# Designing a nanobody against a stress-response A/B barrel protein

The target is a stress-response A/B barrel domain-containing protein from Schumannella, possibly a single domain of it. Its binding site combines a helical surface with neighboring strands.

Target sequence: MLRHVLIFTLKSDDPTEKAHQVAEIRAKLVGLMDVIPEIKRMDVPADSTGIPRNGDFAIDSDFDDAAGLQAYIDHPAHVEVAKFIGTLVASRAAIDFTL

Starting nanobody: DVQLVESGGGLVQAGGSLRVSCAASGRTFGISIMGWFRQAPGKEREFVAAIIWSRGDTYYADSVKGRFTISRDSAKNTVYLQMNSLKPEDTAVYYCAADDDGFFLFSGVGSDNLYWGQGTQVTVSS

The predicted pose of the binder on its target:
């Protein structure tokens, strides 16, 4: 099992706008599980504390292995969701690790 | 990290054709999407075309659809942009870009989140 974790910062400074954006991002990402069988788990938590050093939301996901992760990243449905997310975010960081 | 080198730019008459190339070297694993941007004098860098490396799916800006074709050669780690029916408004520096996971290629123009080549000049004379 390979865990794929990303942390994003949104461009917006408005907490209400951020909450709406994260909700839409979550719906699109979780919806990919309907068409991308390589996704074994998809969670999209928002930061709860508002501490300035924290990101705004995360992708917390599981795949069987690196090949499954690459198939997800390359899937046309993911490309469209990633394009949408890219219009809203300023940065991302990532870690991939085996369980 | 990945290094991108464009080549094949030059001067061509309107209605002509030109092919530009982008060779990737160094860290080439884990790249999902490669593509082309262009920047005309006094304008923002704009998306031209992209290709999903492993699958070959292609994407084009509306202004180039039907005239430009992006392709890849997996053995050479190279993407190509075949530009046909060139117009003076296609004059620009053409930049190769790569994105590991697709978040920034389509919307992250000029972003530190992409890998960029140095560019190749394409000039279309009337």
């Amino acid at each position: 099992m390979l865990r794929h974790v990303l942390i994003f910062t949104l461009k917006s400074d408005d907490p209400t706008e951020k909450a709406h954006q994260v909700a839409e991002i979550r719906a699109k990402l979780v919806g990919l599980m309907d068409v991308i069988p390589e996704i074994k788990r998809m969670d999209v938590p928002a930061d709860s504390t508002g501490i300035p050093r924290n990101g705004d939301f995360a992708i917390d996901s599981d795949f069987d292995d690196a090949a499954g992760l690459q198939a997800y990243i390359d899937h046309p449905a993911h490309v469209e969701v990633a394009k949408f997310i890219g219009t809203l975010v300023a940065s991302r960081a990532a870690i991939d690790f085996t369980l | 990290d990945v290094q991108l080198v464009e080549s094949g730019g030059g001067l061509v008459q309107a209605g002509g054709s030109l092919r530009v190339s982008c060779a990737a070297s160094g860290r080439t694993f884990g790249i999902s999407i490669m593509g082309w941007f262009r920047q005309a004098p006094g304008k923002e860098r704009e998306f031209v075309a992209a290709i999903i490396w492993s699958r070959g799916d292609t994407y084009y800006a509306d202004s180039v659809k039907g005239r430009f074709t992006i392709s890849r050669d997996s053995a050479k780690n190279t993407v190509y942009l075949q530009m046909n029916s060139l117009k003076p408004e296609d004059t620009a520096v053409y930049y190769c870009a790569a994105d590991d996971d697709g978040f920034f290629l389509f919307s992250g123009v000029g972003s530190d989140n992409l890998y960029w080549g140095q560019g190749t000049q394409v000039t279309v004379s009337s």

Numbering runs sequentially along each chain, without an antibody scheme. Every structure and binding effect described here is computed, not measured.

The nanobody's CDR1 and CDR2 loops initially meet target Asp74, Pro76 and Val79, while CDR3 reaches across the helices to target Leu6, Phe8 and Arg92. Each design mutates the nanobody and is compared with the baseline, the best design so far.

## Ile33Lys

Ile33 in CDR1 rests against target Val79. In the Ile33Lys variant, predicted recognition is far poorer than in the baseline. Lysine hydrogen-bonds to the backbone of target Ile73 but gives up Val79, probably placing a charge where a nonpolar group fits better.

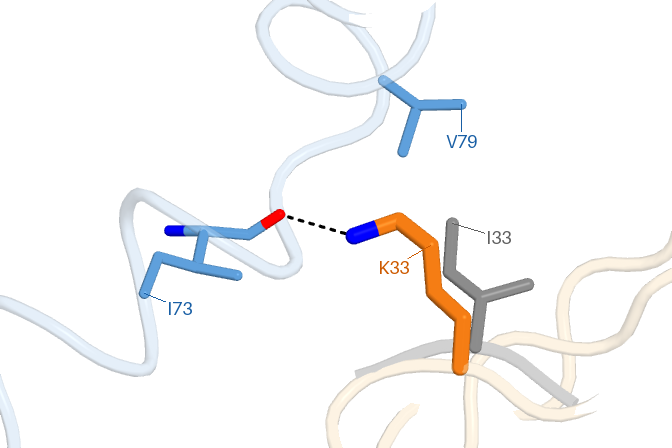
Ile33Lys near target Ile73 and Val79, with the old side chain gray, the new one orange and target residues blue. Throughout, dashed lines are the polar contacts of just the one model drawn; some don't hold up in repeat predictions, and the text doesn't count them.

## Asp57Asn and Asn113Gln

Asp57 in CDR2 grazes target Pro76, and Asn113 in CDR3 scarcely reaches target Ala90 and Arg92. Relative to the baseline, the pair is predicted to favor complex formation, and both mutations are carried forward. Asn57 remains peripheral, while Gln113 packs against target Ser91 and hydrogen-bonds to Arg92, including through the backbone. Longer reach may help, as may removing a negative charge, but the two effects cannot be separated.

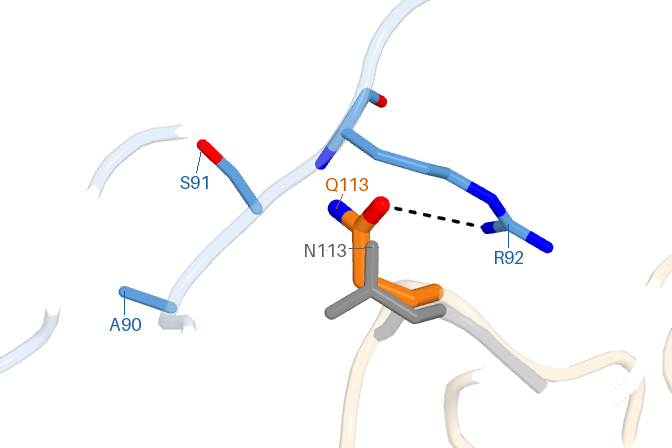
Asn113Gln beside target Ala90, Ser91 and Arg92.

## Ser107Ala and Gln113Asp

In CDR3, Ser107 hydrogen-bonds to the backbone of target Gly86 and touches Thr87, while Gln113 engages target Ser91 and Arg92. With these mutations, the modelled binder holds the target much less firmly. Ala107 touches Gly86 but has no hydroxyl to bond with it. Asp113 forms a salt bridge with Arg92, which apparently cannot make up for the lost hydrogen bonds.

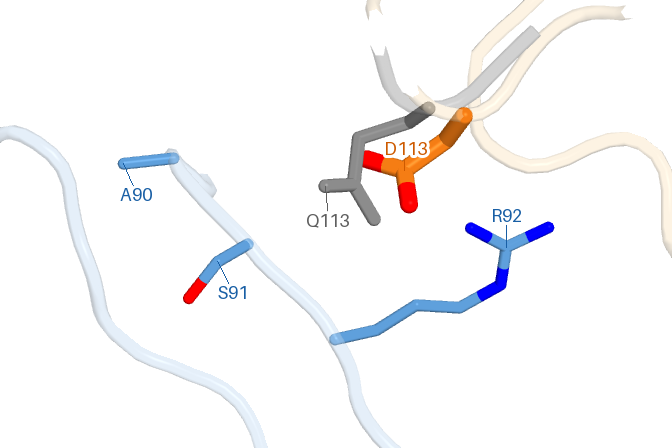
Gln113Asp beside target Ala90, Ser91 and Arg92.

## Ser107Asp and Gln113Phe

The same two residues, bonded to target Gly86 and Arg92, now become acidic and aromatic. Applied to the baseline, the pair strongly disfavors predicted binding. No reliable binding arrangement emerges, so new contacts cannot be assigned. Neither replacement side chain normally donates a hydrogen bond, which may matter.

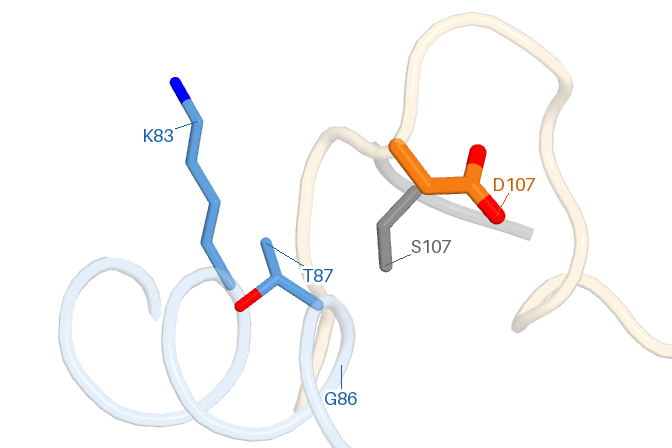
Ser107Asp near target Lys83, Gly86 and Thr87, with the variant laid onto the earlier design's pose.

## Ile33Ala and Ser107Ala

Alanine replaces both Ile33, which touches target Val79, and Ser107, which bonds to target Gly86. The variant is expected to bind more weakly than the baseline. Ala33 makes no lasting contact, and Ala107 lies against target Lys83 and Gly86 without the hydrogen bond. Either loss could be responsible.

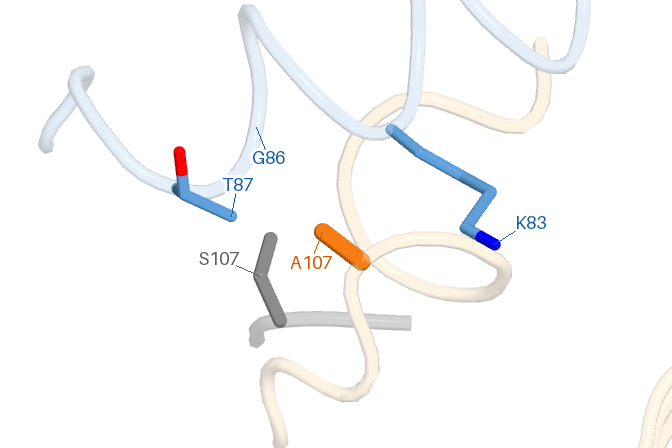
Ser107Ala beside target Lys83, Gly86 and Thr87.

## Ser54Asp and Ser107Gly

Ser54 in CDR2 hydrogen-bonds to target Asp74, as Ser107 does to the target's Gly86 backbone. In this variant, computed recognition is far poorer than in the baseline. Asp54 brings a negative charge close to Asp74, Gly107 only skims the helix, and the binder's Ile33 and Ile52 leave target Val79. Repulsion and lost anchoring may both contribute.

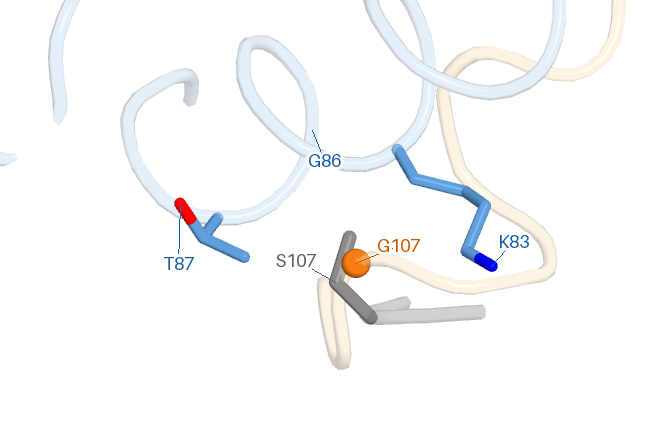
Ser107Gly beside target Lys83, Gly86 and Thr87.

## Val109Asp

Val109 in CDR3 has no persistent target contact. Val109Asp seems to leave predicted complex formation essentially unaffected, and the baseline stays. Aspartate forms a salt bridge with target Lys11, while the binder's Gln113 loses some contacts. An exposed ion pair may add little because water already stabilizes both charges.

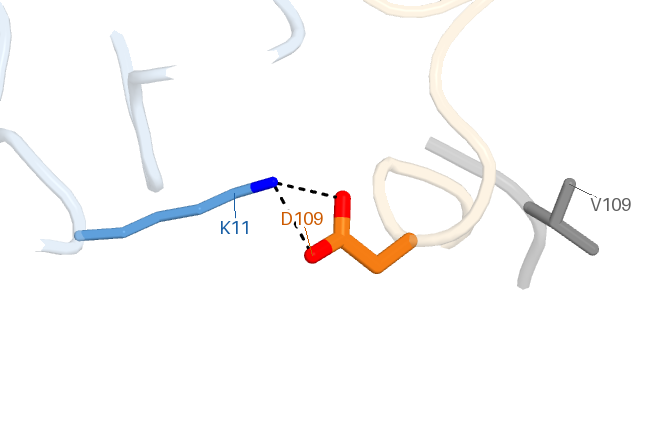
Val109Asp near target Lys11, with the old binder laid onto the new pose.

## Asp100Leu

Asp100 in CDR3 lies just within reach of target Ile73 and Arg92. With Asp100Leu, the binder is predicted to hold the target much less firmly. Leucine is equally peripheral, so direct contacts do not explain the drop. Aspartate may shape the loop or complement Arg92's charge from a distance.

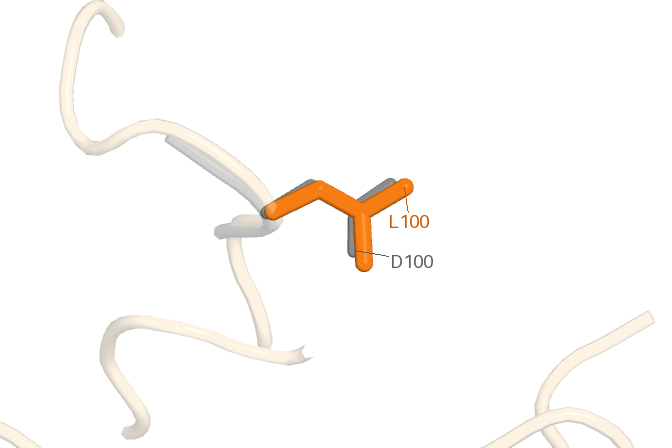
Asp100Leu, with no target residue close enough to be drawn.

## Ser32Arg

Ser32 in CDR1 hydrogen-bonds to target Asp74. Applied to the baseline, Ser32Arg disfavors modelled binding. Arginine forms a salt bridge with Asp74 and touches target Gln70 and Ile73, but the binder's Ile33 loses target Val79 and its Gln113 loses a bond to Arg92. The bulkier side chain may unsettle the overall fit.

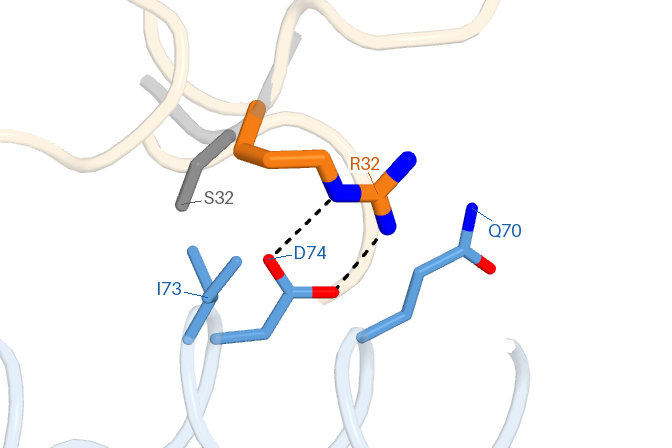
Ser32Arg beside target Gln70, Ile73 and Asp74.

## Ile33Leu

Ile33, lying against target Val79, is exchanged for its isomer. The variant is predicted to bind more tightly and becomes the baseline. Leucine only brushes Val79, and the binder's Ile52 gains target Pro76, although Gln113 loses some contacts. The contacts give no clear explanation, but shifting the branch point may let CDR1 and CDR2 settle better while keeping this position nonpolar.

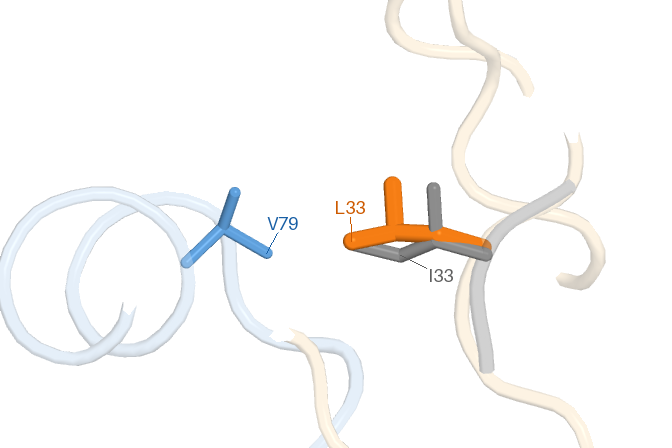
Ile33Leu beside target Val79.

## Gly102Ser and Ser107Thr

Gly102 in CDR3 passes lightly over target Ala82 and Lys83, and Ser107 bonds to target Gly86. In the double variant, predicted recognition is far poorer than in the baseline. Ser102 meets target Val79, while Thr107 touches target Thr87 but loses the Gly86 bond despite retaining a hydroxyl. Added bulk at either position may distort the loop.

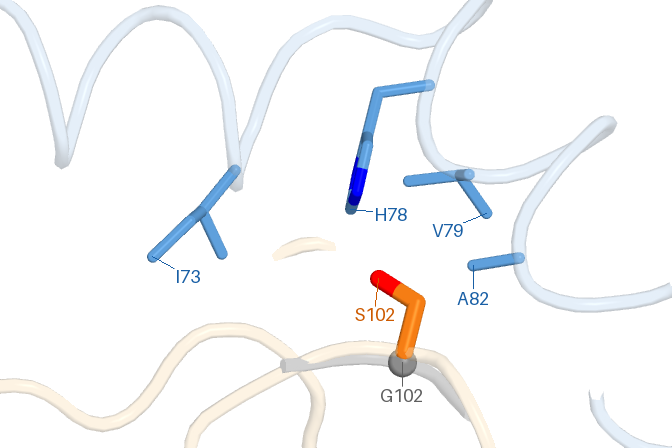
Gly102Ser among target Ile73, His78, Val79 and Ala82.

## Phe104Gly

Phe104 in CDR3 covers the target from Val89 through Arg92. Relative to the baseline, Phe104Gly strongly disfavors computed complex formation. Glycine barely reaches Arg92, and the binder's Asp99 loses its salt bridge to that residue. Removing the ring probably costs both broad packing and loop rigidity.

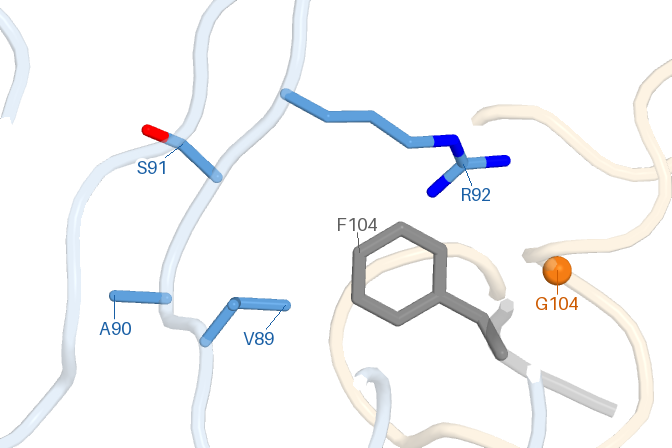
Phe104Gly beside target Val89, Ala90, Ser91 and Arg92.

## Ser32Gln and Tyr59Lys

Ser32 bonds to target Asp74, and Tyr59 in CDR2 rests on target Val79. With both replaced, the binder is expected to hold the target much less firmly. The complex cannot be modelled with confidence, leaving the cause uncertain. Glutamine may be too long, or lysine a poor partner for valine.

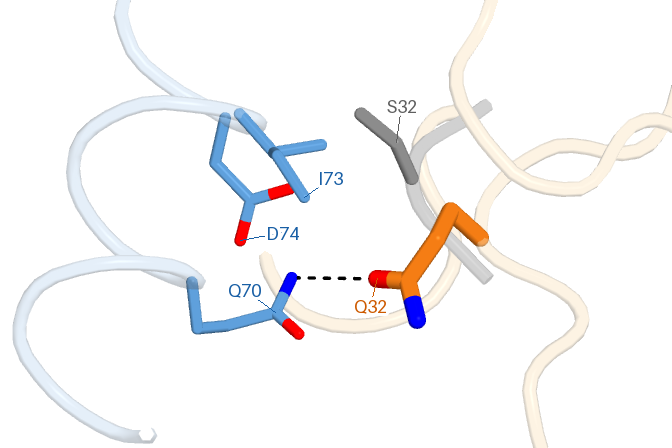
Ser32Gln near target Gln70, Ile73 and Asp74.

## Arg55Gly

Arg55 in CDR2 lies against target Asp74 and Pro76. Applied to the baseline, Arg55Gly disfavors predicted binding. Glycine makes no sustained contact, and CDR1 rearranges: its backbone bonds to target Gln70, while Ser32 trades target Asp74 for the Ile73 backbone. Arginine probably helps position both loops.

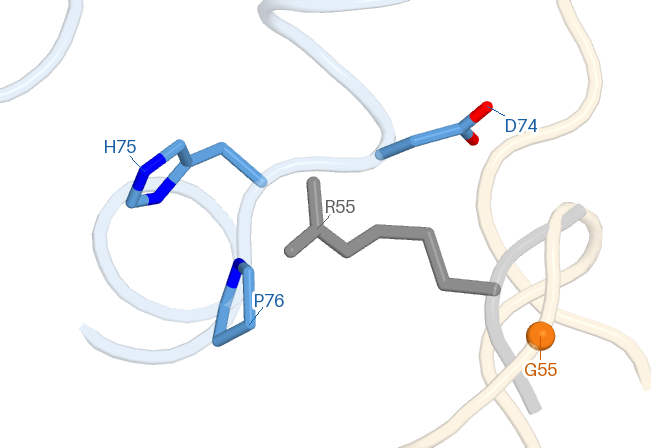
Arg55Gly beside target Asp74, His75 and Pro76.

## Phe103Tyr

Phe103 in CDR3 sits among the target's nonpolar Leu6, Phe8, Ala82 and Ile85. The variant and the baseline are predicted to bind about equally, so phenylalanine stays. Tyrosine preserves this packing and adds a hydrogen bond to target His78. That bond may only repay the cost of taking the hydroxyl out of water.

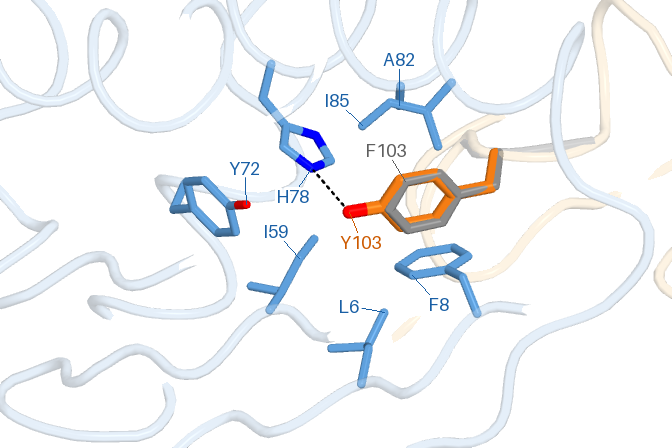
Phe103Tyr among target Leu6, Phe8, His78, Ala82 and Ile85.

## Ile52Tyr and Tyr59Phe

Ile52 in CDR2 touches target Asp74, Pro76 and Val79, and Tyr59 shares Val79. In this variant, modelled recognition is far poorer than in the baseline. Tyr52 keeps only Val79, Phe59 merely grazes target Lys83, and the binder's Ser32 and Phe106 lose Asp74 and Val79, respectively. The ring at 52 may crowd its neighbors, though the missing hydroxyl at 59 could also matter.

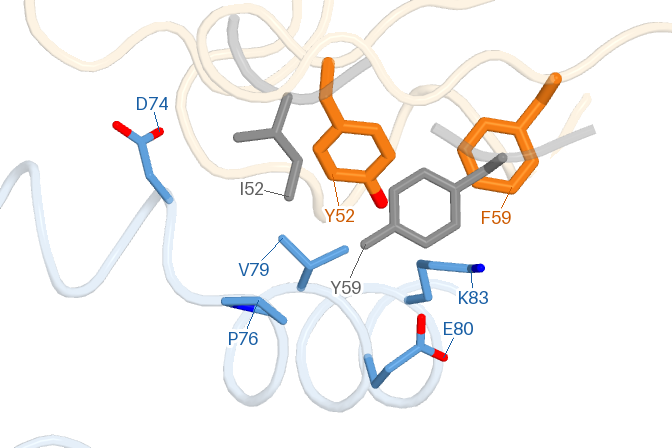
Ile52Tyr and Tyr59Phe near target Asp74, Pro76, Val79 and Lys83.

## Tyr59Ile and Phe104Ser

These mutations remove two rings, Tyr59 from target Val79 and Phe104 from target Val89 through Arg92. Relative to the baseline, they strongly disfavor predicted complex formation. Ile59 touches only lightly and Ser104 makes no stable contact, while the binder's Phe103 loses target Leu6 and its Ser107 loses the bond to target Gly86. The Phe104Gly result suggests that losing the ring at 104 could suffice.

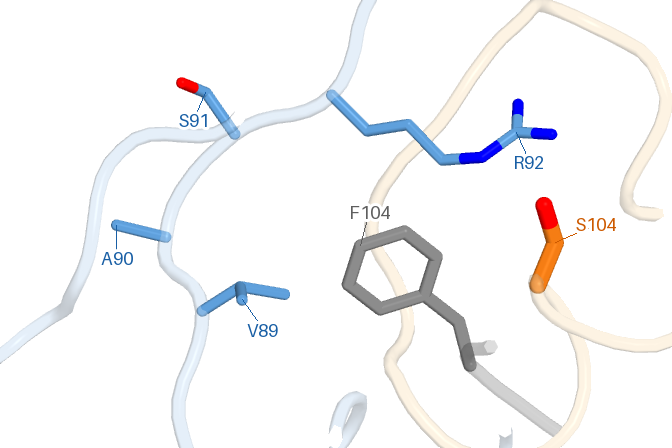
Phe104Ser near target Val89, Ala90, Ser91 and Arg92.

## Phe104Trp

Phe104, spanning target Val89 through Arg92, receives a larger ring. With Phe104Trp, the modelled binder holds the target about as firmly, and the baseline stays. Tryptophan retains target Val89, Ser91 and Arg92. The binder's Asp99 loses its salt bridge here too, suggesting that aromatic coverage matters more than that ion pair.

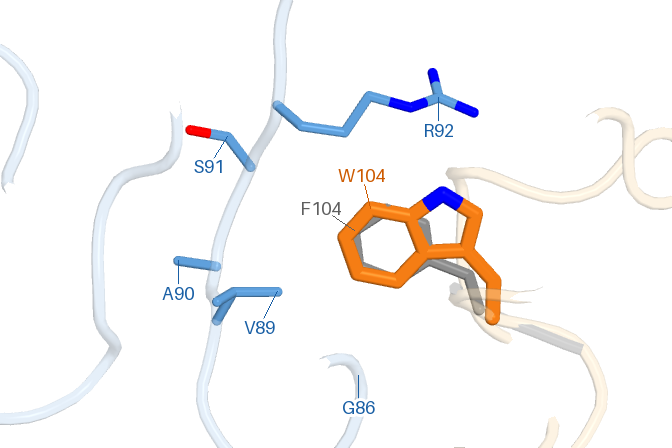
Phe104Trp beside target Val89, Ala90, Ser91 and Arg92.

## Ile52Thr and Asn57Asp

Ile52 contacts target Asp74, Pro76 and Val79, while Asn57 grazes Pro76. Applied to the baseline, these mutations strongly disfavor computed binding. Thr52 hardly reaches Asp74 and Val79, Asp57 remains marginal, and the binder's Ser32 loses Asp74 as CDR1 shifts toward target Gln70. Reduced nonpolar packing and the restored negative charge are both plausible causes.

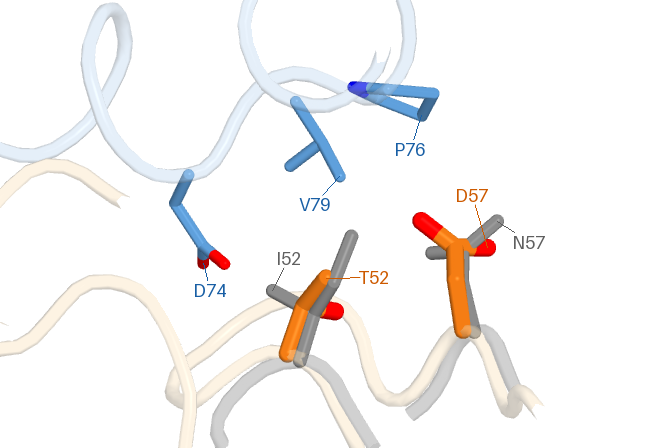
Ile52Thr and Asn57Asp near target Asp74, Pro76 and Val79.

## The resulting nanobody

The best design carries Ile33Leu, Asp57Asn and Asn113Gln. It is predicted to bind far better than the starting nanobody, with a confidently modelled interface.

Final sequence: DVQLVESGGGLVQAGGSLRVSCAASGRTFGISLMGWFRQAPGKEREFVAAIIWSRGNTYYADSVKGRFTISRDSAKNTVYLQMNSLKPEDTAVYYCAADDDGFFLFSGVGSDQLYWGQGTQVTVSS

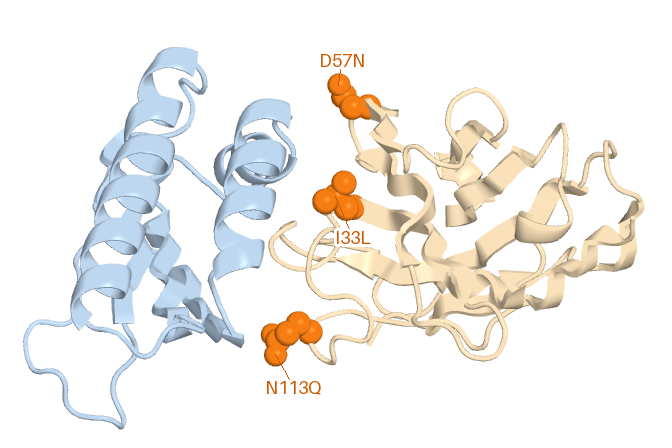
The final complex, with the target pale blue, the binder pale orange and side chains that differ from the start as orange spheres.

## What this target wants from a binder

The predictions favor two aromatic anchors in CDR3: phenylalanine or tyrosine at 103, against target Leu6, Phe8, Ala82 and Ile85, and phenylalanine or tryptophan at 104, across target Val89 through Arg92. The binder's Asp99, Asp101 and Gln113 supply polar partners for Arg92, and its Asp100 matters despite little contact. Ser107 appears well suited to the target's Gly86 backbone, although it is never mutated alone.

Around target Asp74, the models favor small hydrogen-bond donors, Ser32 and Ser54, supported by Arg55. Near target Pro76 and Val79, they favor Leu33, Ile52 and neutral Asn57, alongside the rings of Tyr59 and Phe106. Positions 52, 54, 57, 59 and 113 change only in pairs, and 99, 101 and 106 are untested, so those preferences are less certain.

The predictions argue against lysine at 33, long side chains at 32, negative charge beside target Asp74, and loss of the ring at 104. An added salt bridge or hydrogen bond does not guarantee a predicted gain, whereas conservative changes that preserve the existing anchors fare best.